The starting design is a 70-residue helical minibinder that lies across a largely hydrophobic, helical surface of its target, a glycosyltransferase family 2 protein from an Elusimicrobiota bacterium. All structures and binding effects described here come from computation, not from experiment.

Target sequence: MTEGAGRHALKKLEGLTIAVPAYNEEATLEPVVRECLAVAPAVAAAFEVLIIDDASRDRTPALAESLAGLPGVRVVHHQENRGFGGSQETAFREAAQPFIVLVPGDGQFPPADIPLLVRAAPQADIVLGYRTERKDPLQRRIQTRALSFVARRLLGLPFRDVNWVKLYRTKLVRGLSIESRRIGVDCEVLLKAKARGARFSEAMVSYLPRSGGSAASLRLPTVLKTAGELFGLWLRLKRGTLRA

Starting binder: DLEAFRRYLRSRFPEESAEIIYDMARRAEEAGVDPYELIYFILLFVAASEDAEEFGYTEEDEEEALRYLD

The two are predicted to dock like this:
Amino acid sequence: MTEGAGRHALKKLEGLTIAVPAYNEEATLEPVVRECLAVAPAVAAAFEVLIIDDASRDRTPALAESLAGLPGVRVVHHQENRGFGGSQETAFREAAQPFIVLVPGDGQFPPADIPLLVRAAPQADIVLGYRTERKDPLQRRIQTRALSFVARRLLGLPFRDVNWVKLYRTKLVRGLSIESRRIGVDCEVLLKAKARGARFSEAMVSYLPRSGGSAASLRLPTVLKTAGELFGLWLRLKRGTLRA
Amino acid sequence: DLEAFRRYLRSRFPEESAEIIYDMARRAEEAGVDPYELIYFILLFVAASEDAEEFGYTEEDEEEALRYLD
């Protein structure tokens, strides 16, 4: 029995931009891009891989240019580091296809999971991927739950995991101006898309540990900067000044 | 009094952290937010830091915070 054939076959998207933001990802960029290219024909009738080099200082820019020689791959270089928020703005502006998925260049999301997001797409404008198996330190687990609490209770975003990989219908996110730079980016995009009438769904996806140790420090200034972004979003929401 | 609060924060936290909290407090005052809502918000994220013990949080306090955030 052929799995998925004829009865449960994945309905391909009309078109998909797989945006790959990268900052100093020389070790992981090429495998991520090649895995995106490998999965893309199974999930979309037309596709592109859009590498967004966020003013990297390692070999990432040269690797990205080399990968742009592959069919369906192109590169945008930032002139200065604009953070994850700036890379999302670039993806939303530059995407050529009616759907976007943002796949981190660090290898923590397996591109083979993109079909899980696509399966949920017919009923939604944005599909949020959520993680279920996390072996995080205590402080990371507290931060994740604090973020979820803020998103659910204060921002009106009732989702399991607001800060992981998502599939977007391009017209709902195109041209958004993103002021947040950190974890608040995801909440800001969701709030602005909601204001544009986006419908949402969720899909369970994987989370792979970063090779070579922890990626982000949870020292007090770092977590407070995240709190400040979320607090600012909440104030703008309460005052009605957070519209796209 | 925001200036007194800023001096208090600098006595309890490193300068960078104190200034972030102060900026949040200033914005909360401008927006008419209840000060206790701001304090709760700040404490929630202080508990999530790797260096929380340096600011009076213990491992027991961090584990209790985790239970309340469920």
């Amino acid at each position: 029995m052929t799995e998925g054939a004829g009865r449960h076959a994945l309905k391909k998207l009309e078109g998909l931009t797989i945006a790959v933001p990268a900052y100093n990802e020389e070790a992981t960029l090429e495998p991520v891009v090649r895995e995106c290219l490998a999965v893309a024909p199974a999930v979309a009738a037309a596709f592109e891989v859009l590498i967004i080099d966020d003013a990297s200082r390692d070999r990432t820019p040269a690797l990205a240019e080399s990968l742009a020689g592959l069919p369906g791959v192109r590169v945008v270089h930032h002139q200065e580091n604009r953070g994850f928020g700036g890379s999302q703005e670039t993806a939303f502006r530059e995407a050529a296809q009616p759907f976007i998925v943002l796949v981190p260049g660090d290898g923590q999301f397996p591109p083979a999971d993109i079909p899980l997001l696509v399966r949920a797409a017919p009923q939604a404008d944005i599909v949020l991927g959520y993680r279920t198996e996390r072996k995080d330190p205590l402080q990371r687990r507290i931060q994740t739950r604090a973020l979820s609490f803020v998103a659910r209770r204060l921002l009106g975003l009732p989702f399991r995991d607001v800060n992981w990989v998502k599939l977007y219908r391009t017209k709902l996110v195109r041209g958004l101006s993103i002021e947040s730079r950190r974890i608040g980016v995801d909440c800001e995009v969701l709030l602005k898309a909601k204001a544009r009438g986006a419908r949402f769904s969720e899909a369970m996806v994987s989370y792979l540990p970063r090779s070579g140790g922890s990626a982000a420090s949870l020292r007090l200034p770092t977590v407070l900067k995240t709190a400040g972004e979320l607090f600012g979003l909440w104030l703008r929401l309460k005052r009605g000044t957070l519209r796209a | 009094d925001l200036e007194a609060f800023r001096r208090y924060l600098r006595s309890r936290f490193p300068e960078e952290s104190a200034e972030i909290i102060y900026d949040m407090a200033r914005r909360a005052e401008e927006a008419g937010v209840d000060p206790y809502e701001l304090i709760y918000f700040i404490l929630l994220f202080v508990a999530a830091s790797e260096d929380a013990e340096e600011f009076g949080y213990t491992e027991e306090d961090e584990e209790e915070a985790l239970r309340y955030l469920d």

The binder's second helix follows the target from Leu220 to Phe231. Its third helix sets Phe41 and Phe45 between that stretch and the target helix bearing Ala146 and Val150. The next loop grips target Leu218 to Leu220, and the fourth helix covers target Leu138 to Phe149. Each step alters the template, the best design so far, and is judged against it.

The first step puts methionine in place of Phe45 and lysine in place of Glu54, and is predicted to be deleterious. Phe45 had rested against target Ala146, Val150, Ala227 and Leu230, while Glu54 had just grazed target Arg219. The variant has no reliable modelled pose, so neither the lost ring nor the positive charge near an arginine can be singled out.

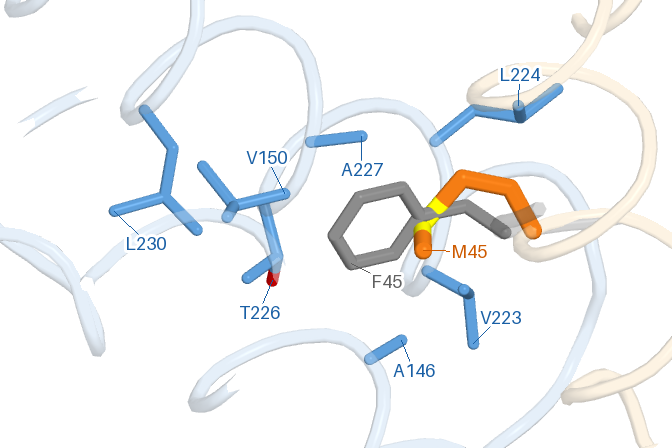
Methionine in place of Phe45 near target Ala146, Val150, Ala227 and Leu230, with the old side chain gray, the new one orange and target residues blue. Each close-up shows one of several predicted models, with close polar atoms joined by dashes; the discussion ignores those that don't recur across predictions.

Isoleucine in place of Met24, lysine in place of Glu62 and methionine in place of Leu69 are together predicted to boost binding. Ile24 keeps target Gly228 and Phe231 but leaves Ala227. Lys62 still lies on target Leu138 and Ile142, without glutamate's hydrogen bond to Gln139, and Met69 retains target Arg145, Ala146 and Phe149. The new contacts arise elsewhere: binder Leu44 meets Phe149, and the backbone of binder Ala48 hydrogen-bonds to Gln139 and Gln143. This suggests a better-seated third helix, and the variant becomes the template.

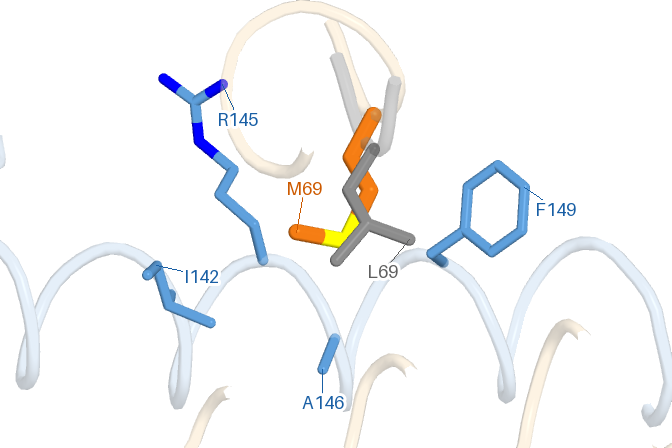
Methionine in place of Leu69 beside target Ile142, Arg145, Ala146 and Phe149.

Next come methionine in place of Phe41, methionine in place of Ala47 and tyrosine in place of Phe55, a set expected to help. In the third helix, Met41 trades target Phe149 for Leu154 while keeping Val150 and Arg153; a flexible chain may follow this surface better than a ring. Position 47, formerly at the edge of target Ile142, now makes a backbone hydrogen bond to Gln139. Tyr55 stays on target Leu220. All three are kept.

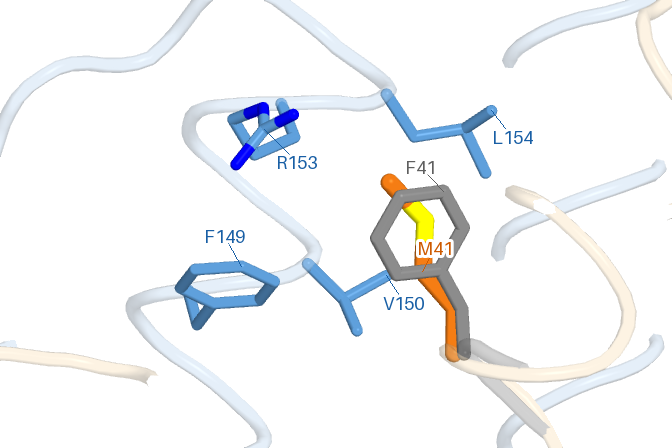
Methionine in place of Phe41 among target Phe149, Val150, Arg153 and Leu154.

With glutamate in place of Ile20, aspartate in place of Ala28 and proline in place of Ala31, binding is predicted to diminish sharply. All lie in the second helix. Position 20 loses target Leu224 and Lys225, and position 28 leaves Phe231 for Trp234 and a salt bridge with Lys238. Pro31 only skims Lys238, and binder Phe13 and Ser17 release target Leu220. Charges on a hydrophobic face and a helix-breaking proline plausibly unseat this helix.

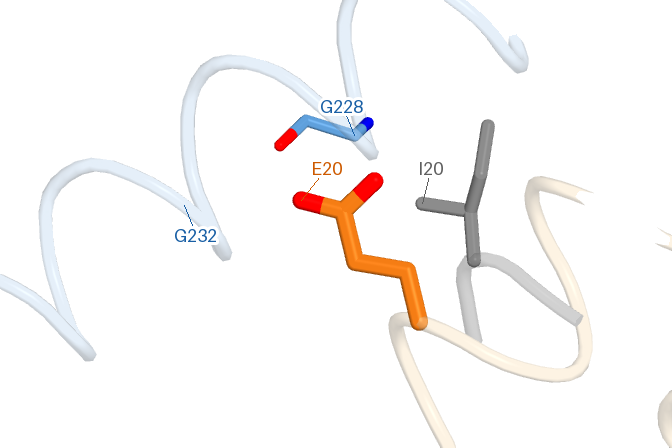
Glutamate in place of Ile20 near target Gly228 and Gly232, with the old binder laid onto the new pose.

Serine in place of Ala31 with leucine in place of Val33 is predicted to be beneficial. Ala31 had hardly reached the target, whereas Ser31 rests on Trp234 and hydrogen-bonds through its backbone to Lys238. In the adjoining loop, Val33 had touched only Trp234; the longer leucine also reaches target Leu154 and Phe231, apparently filling the hydrophobic space between the target helices. The pair enters the template.

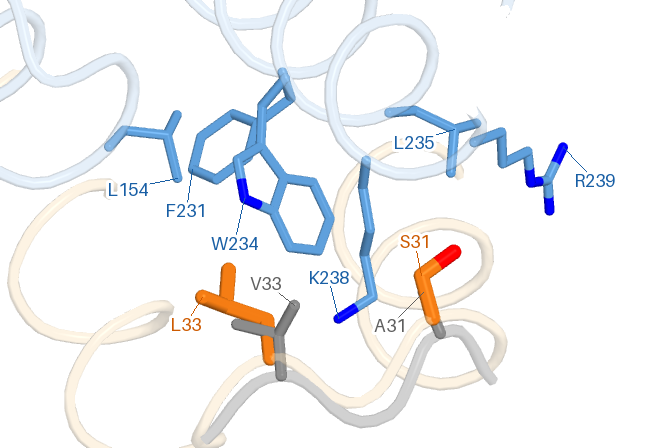
Serine in place of Ala31 and leucine in place of Val33 by target Leu154, Phe231, Trp234 and Lys238.

A step with leucine in place of Ile42, alanine in place of Leu44 and leucine in place of Phe45 is expected to hurt. Position 42 has no lasting target contact either way, and Leu45 keeps the ring's partners, target Val150, Val223 and Ala227. Ala44 touches target Ala146 as well as Phe149 but offers much less surface than leucine. Binder Met41 loses Arg153 and binder Val46 loses Leu220, hinting that the trimmed third helix sits differently.

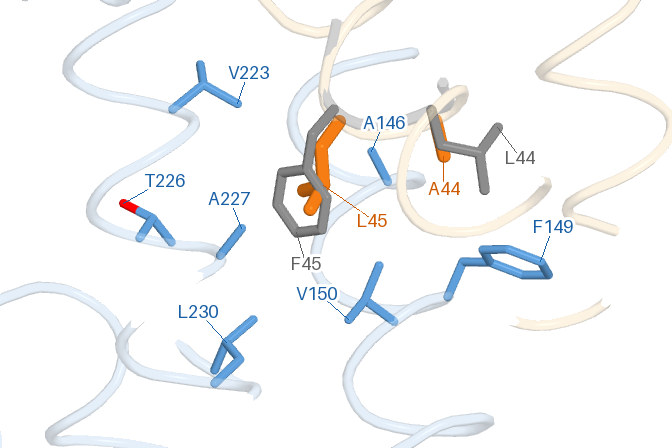
Leucine in place of Phe45 and alanine in place of Leu44 near target Ala146, Phe149, Val150 and Ala227.

Phenylalanine in place of Tyr57 and aspartate in place of Glu59 are predicted to be neutral. Neither ring at loop position 57 engages the target steadily, and either acid at position 59, in the fourth helix, touches target Leu138. The template stands.

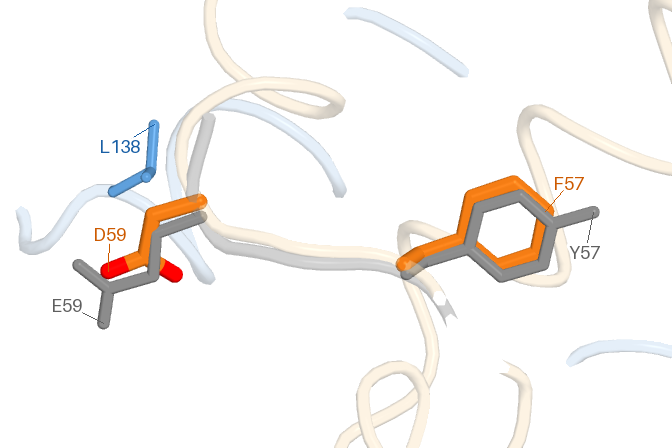
Aspartate in place of Glu59 and phenylalanine in place of Tyr57, with target Leu138.

Leucine in place of Phe45, glycine in place of Glu53 and aspartate in place of Glu59 are predicted to be harmless, without a gain. Leu45 exchanges target Val223 for Ala146, loop position 53 remains off the interface, and Asp59 keeps Leu138. Binder Leu38 gains target Leu154, while binder Phe13 loses Leu220. The template is unchanged, but position 45 apparently does not need a ring.

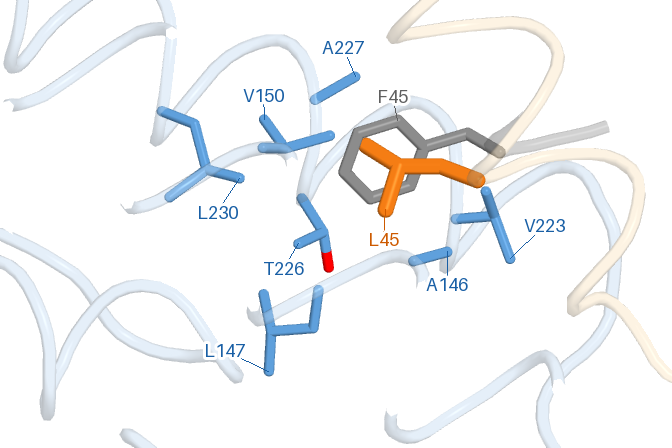
Leucine in place of Phe45 among target Ala146, Val150, Val223 and Ala227.

Binding is predicted to diminish with leucine in place of Ala28, arginine in place of Lys62 and methionine in place of Glu63. Leu28 reaches target Phe231, Trp234 and Leu235, where alanine in this template has no steady contact, and position 63 stays on Leu138. Arg62 adds target Ile142 but lacks the hydrogen bond to Gln139 that Lys62 now makes. The backbone hydrogen bonds from binder Ala48 and Ser49 to the target glutamines also vanish, a loss that may outweigh the added packing.

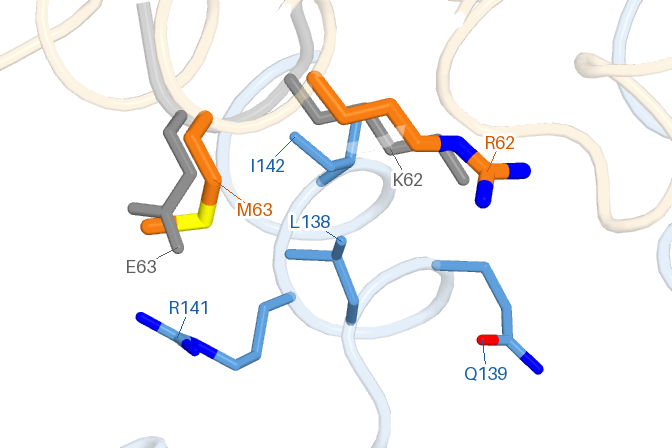
Arginine in place of Lys62 and methionine in place of Glu63 near target Leu138, Gln139, Arg141 and Ile142.

Phenylalanine in place of Ser17, leucine in place of Ile21 and arginine in place of Ser31 are predicted to be harmful. These second-helix positions had touched target Leu220, Leu224 and Trp234, respectively, and none of the new residues holds a steady contact. Binder Phe13 and Ile20 also lose their hydrophobic partners. Arginine may be unwelcome near target Lys238 and Arg239, though the substitutions cannot be separated.

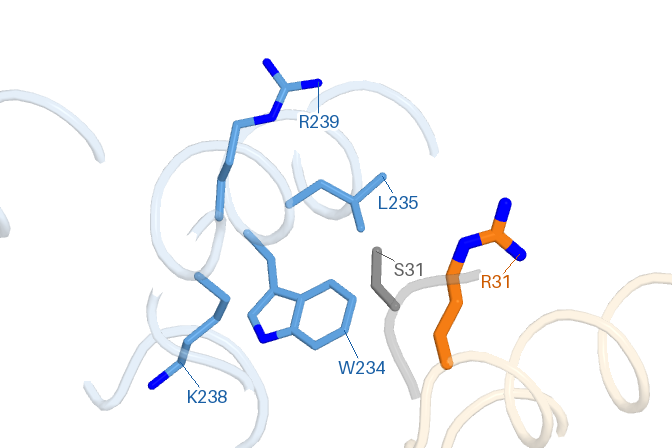
Arginine in place of Ser31 near target Trp234, Leu235, Lys238 and Arg239.

The combination of glycine in place of Ser31, proline in place of Asp51 and leucine in place of Met69 is expected to hurt. Gly31 keeps the backbone bond to target Lys238 but loses Trp234, and Leu69 preserves methionine's contacts. Pro51 gives up both the salt bridge to target Arg219 and the hydrogen bond to the Leu220 backbone, and neighboring binder Glu50 loses its bond to Leu218. A loosened loop is a likely cause.

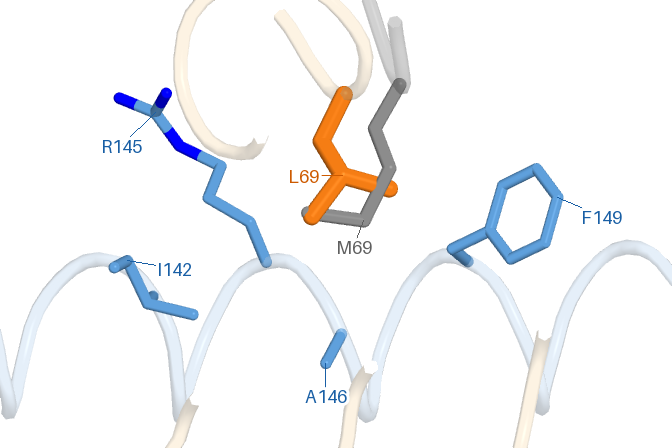
Leucine in place of Met69 beside target Ile142, Arg145, Ala146 and Phe149.

Glutamate in place of Ile20 with leucine in place of Met69 is predicted to be deleterious. Glu20 stays on target Leu224 and forms a salt bridge with Lys225, but binder Glu16 loses its own bridge to that lysine. Hydrophobic bulk thus seems to be spent merely to move a charge pair. Leu69 again keeps the same partners, leaving its share unclear.

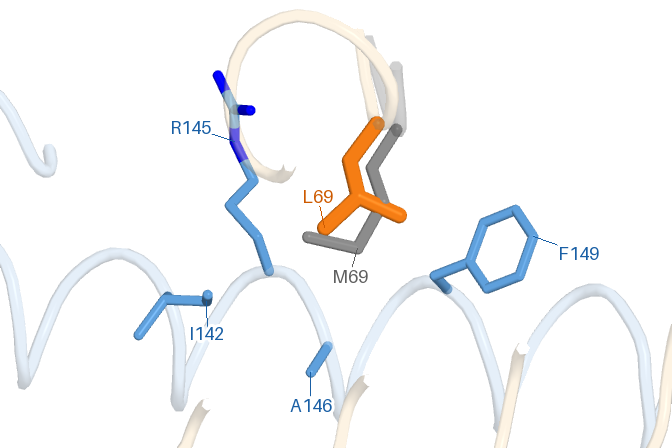
Leucine in place of Met69, facing target Arg145, Ala146 and Phe149.

Tyrosine in place of Ser17 with leucine in place of Phe45 is predicted to be helpful. Ser17 had touched only target Leu220, while the tyrosine spreads over Leu220, Pro221 and Leu224. Leu45 again swaps Val223 for Ala146, and binder Leu38 and Ile42 gain target Leu154 and Ala227, although binder Glu16 and Ile20 lose Lys225. Since Leu45 brought no gain in earlier combinations, tyrosine is the likelier contributor, but the earlier result with Phe17 shows that a ring here is no guarantee. Both join the template.

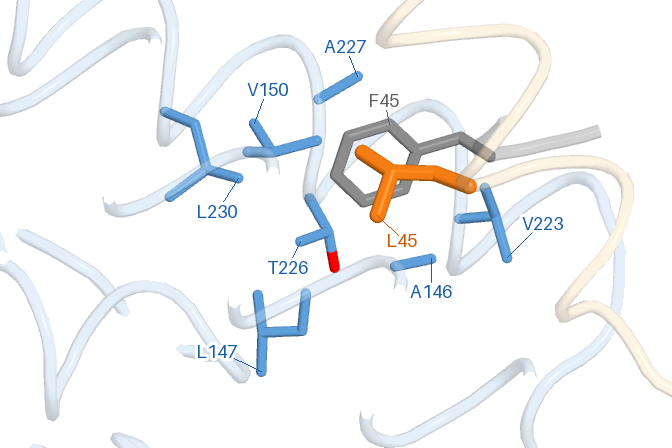
Leucine in place of Phe45, set between target Ala146, Val150 and Ala227.

Little change in binding is predicted for isoleucine in place of Val46 with aspartate in place of Glu59. Position 46 still meets target Leu220, its extra carbon finding no new partner, and position 59 still meets Leu138. Neither is adopted.

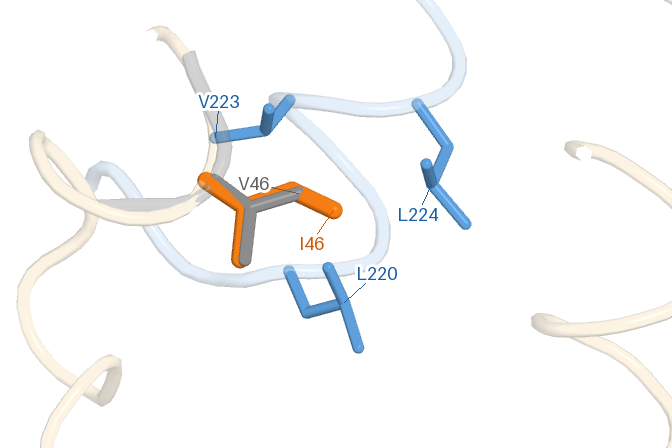
Isoleucine in place of Val46 near target Leu220, Val223 and Leu224.

Asparagine in place of Asp23, alanine in place of Leu44 and aspartate in place of Glu59 are predicted to diminish binding. Position 23 stays clear of the target and Asp59 keeps Leu138. Ala44 abandons target Phe149 for Ala146, and binder Leu38 and Ile42 lose Leu154 and Ala227. Because Asp59 was tolerated before and both Ala44 variants fare worse, the missing leucine is the main suspect.

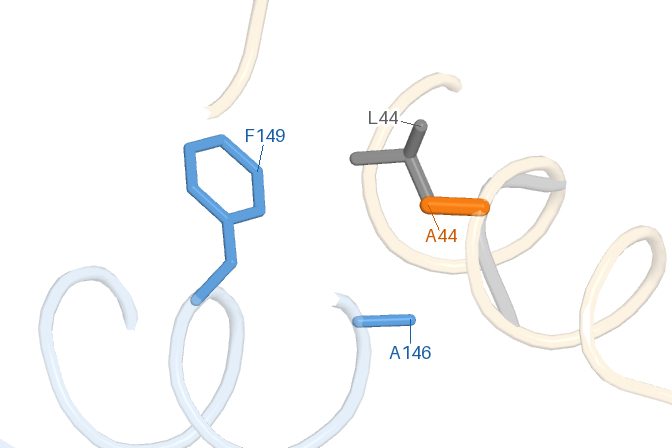
Alanine in place of Leu44 beside target Ala146 and Phe149.

The best design is therefore the template carrying Tyr17, Ile24, Ser31, Leu33, Met41, Leu45, Met47, Tyr55, Lys62 and Met69. Its interface is modelled with confidence, and it is predicted to bind far better than the start.

Final binder: DLEAFRRYLRSRFPEEYAEIIYDIARRAEESGLDPYELIYMILLLVMASEDAEEYGYTEEDKEEALRYMD

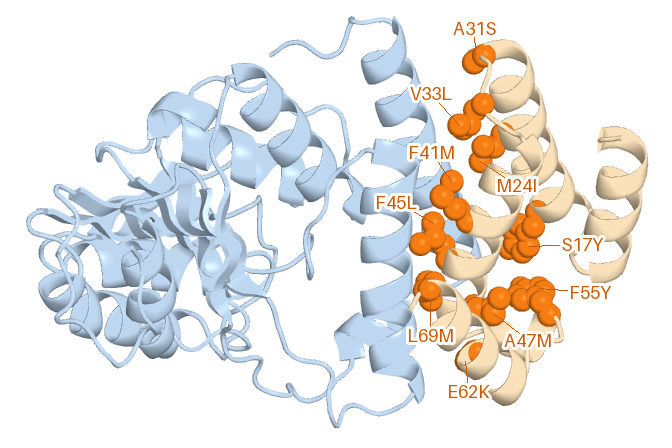
The final complex, with the target pale blue, the binder pale orange and side chains that differ from the start as orange spheres.

For this target, the predictions favor continuous hydrophobic cover: binder Tyr17, Ile20 and Ile21 over target Leu220 to Leu224, Ile24 against Phe231, and Leu33 between Leu154, Phe231 and Trp234, with a small serine at 31. They favor methionine at 41 and leucine or phenylalanine at 45 over target Val150, with Leu44 and Met69 on Phe149. Polar anchors complete the fit: binder Asp51 at target Arg219, and Lys62 and the backbone of Ala48 and Ser49 at Gln139. Conservative changes at binder positions 46, 57 and 59 appear to matter little. Although tested only in combination, the substitutions to avoid are acids at 20 and 28, proline at 31 or 51, arginine at 31 or 62, and alanine at 44.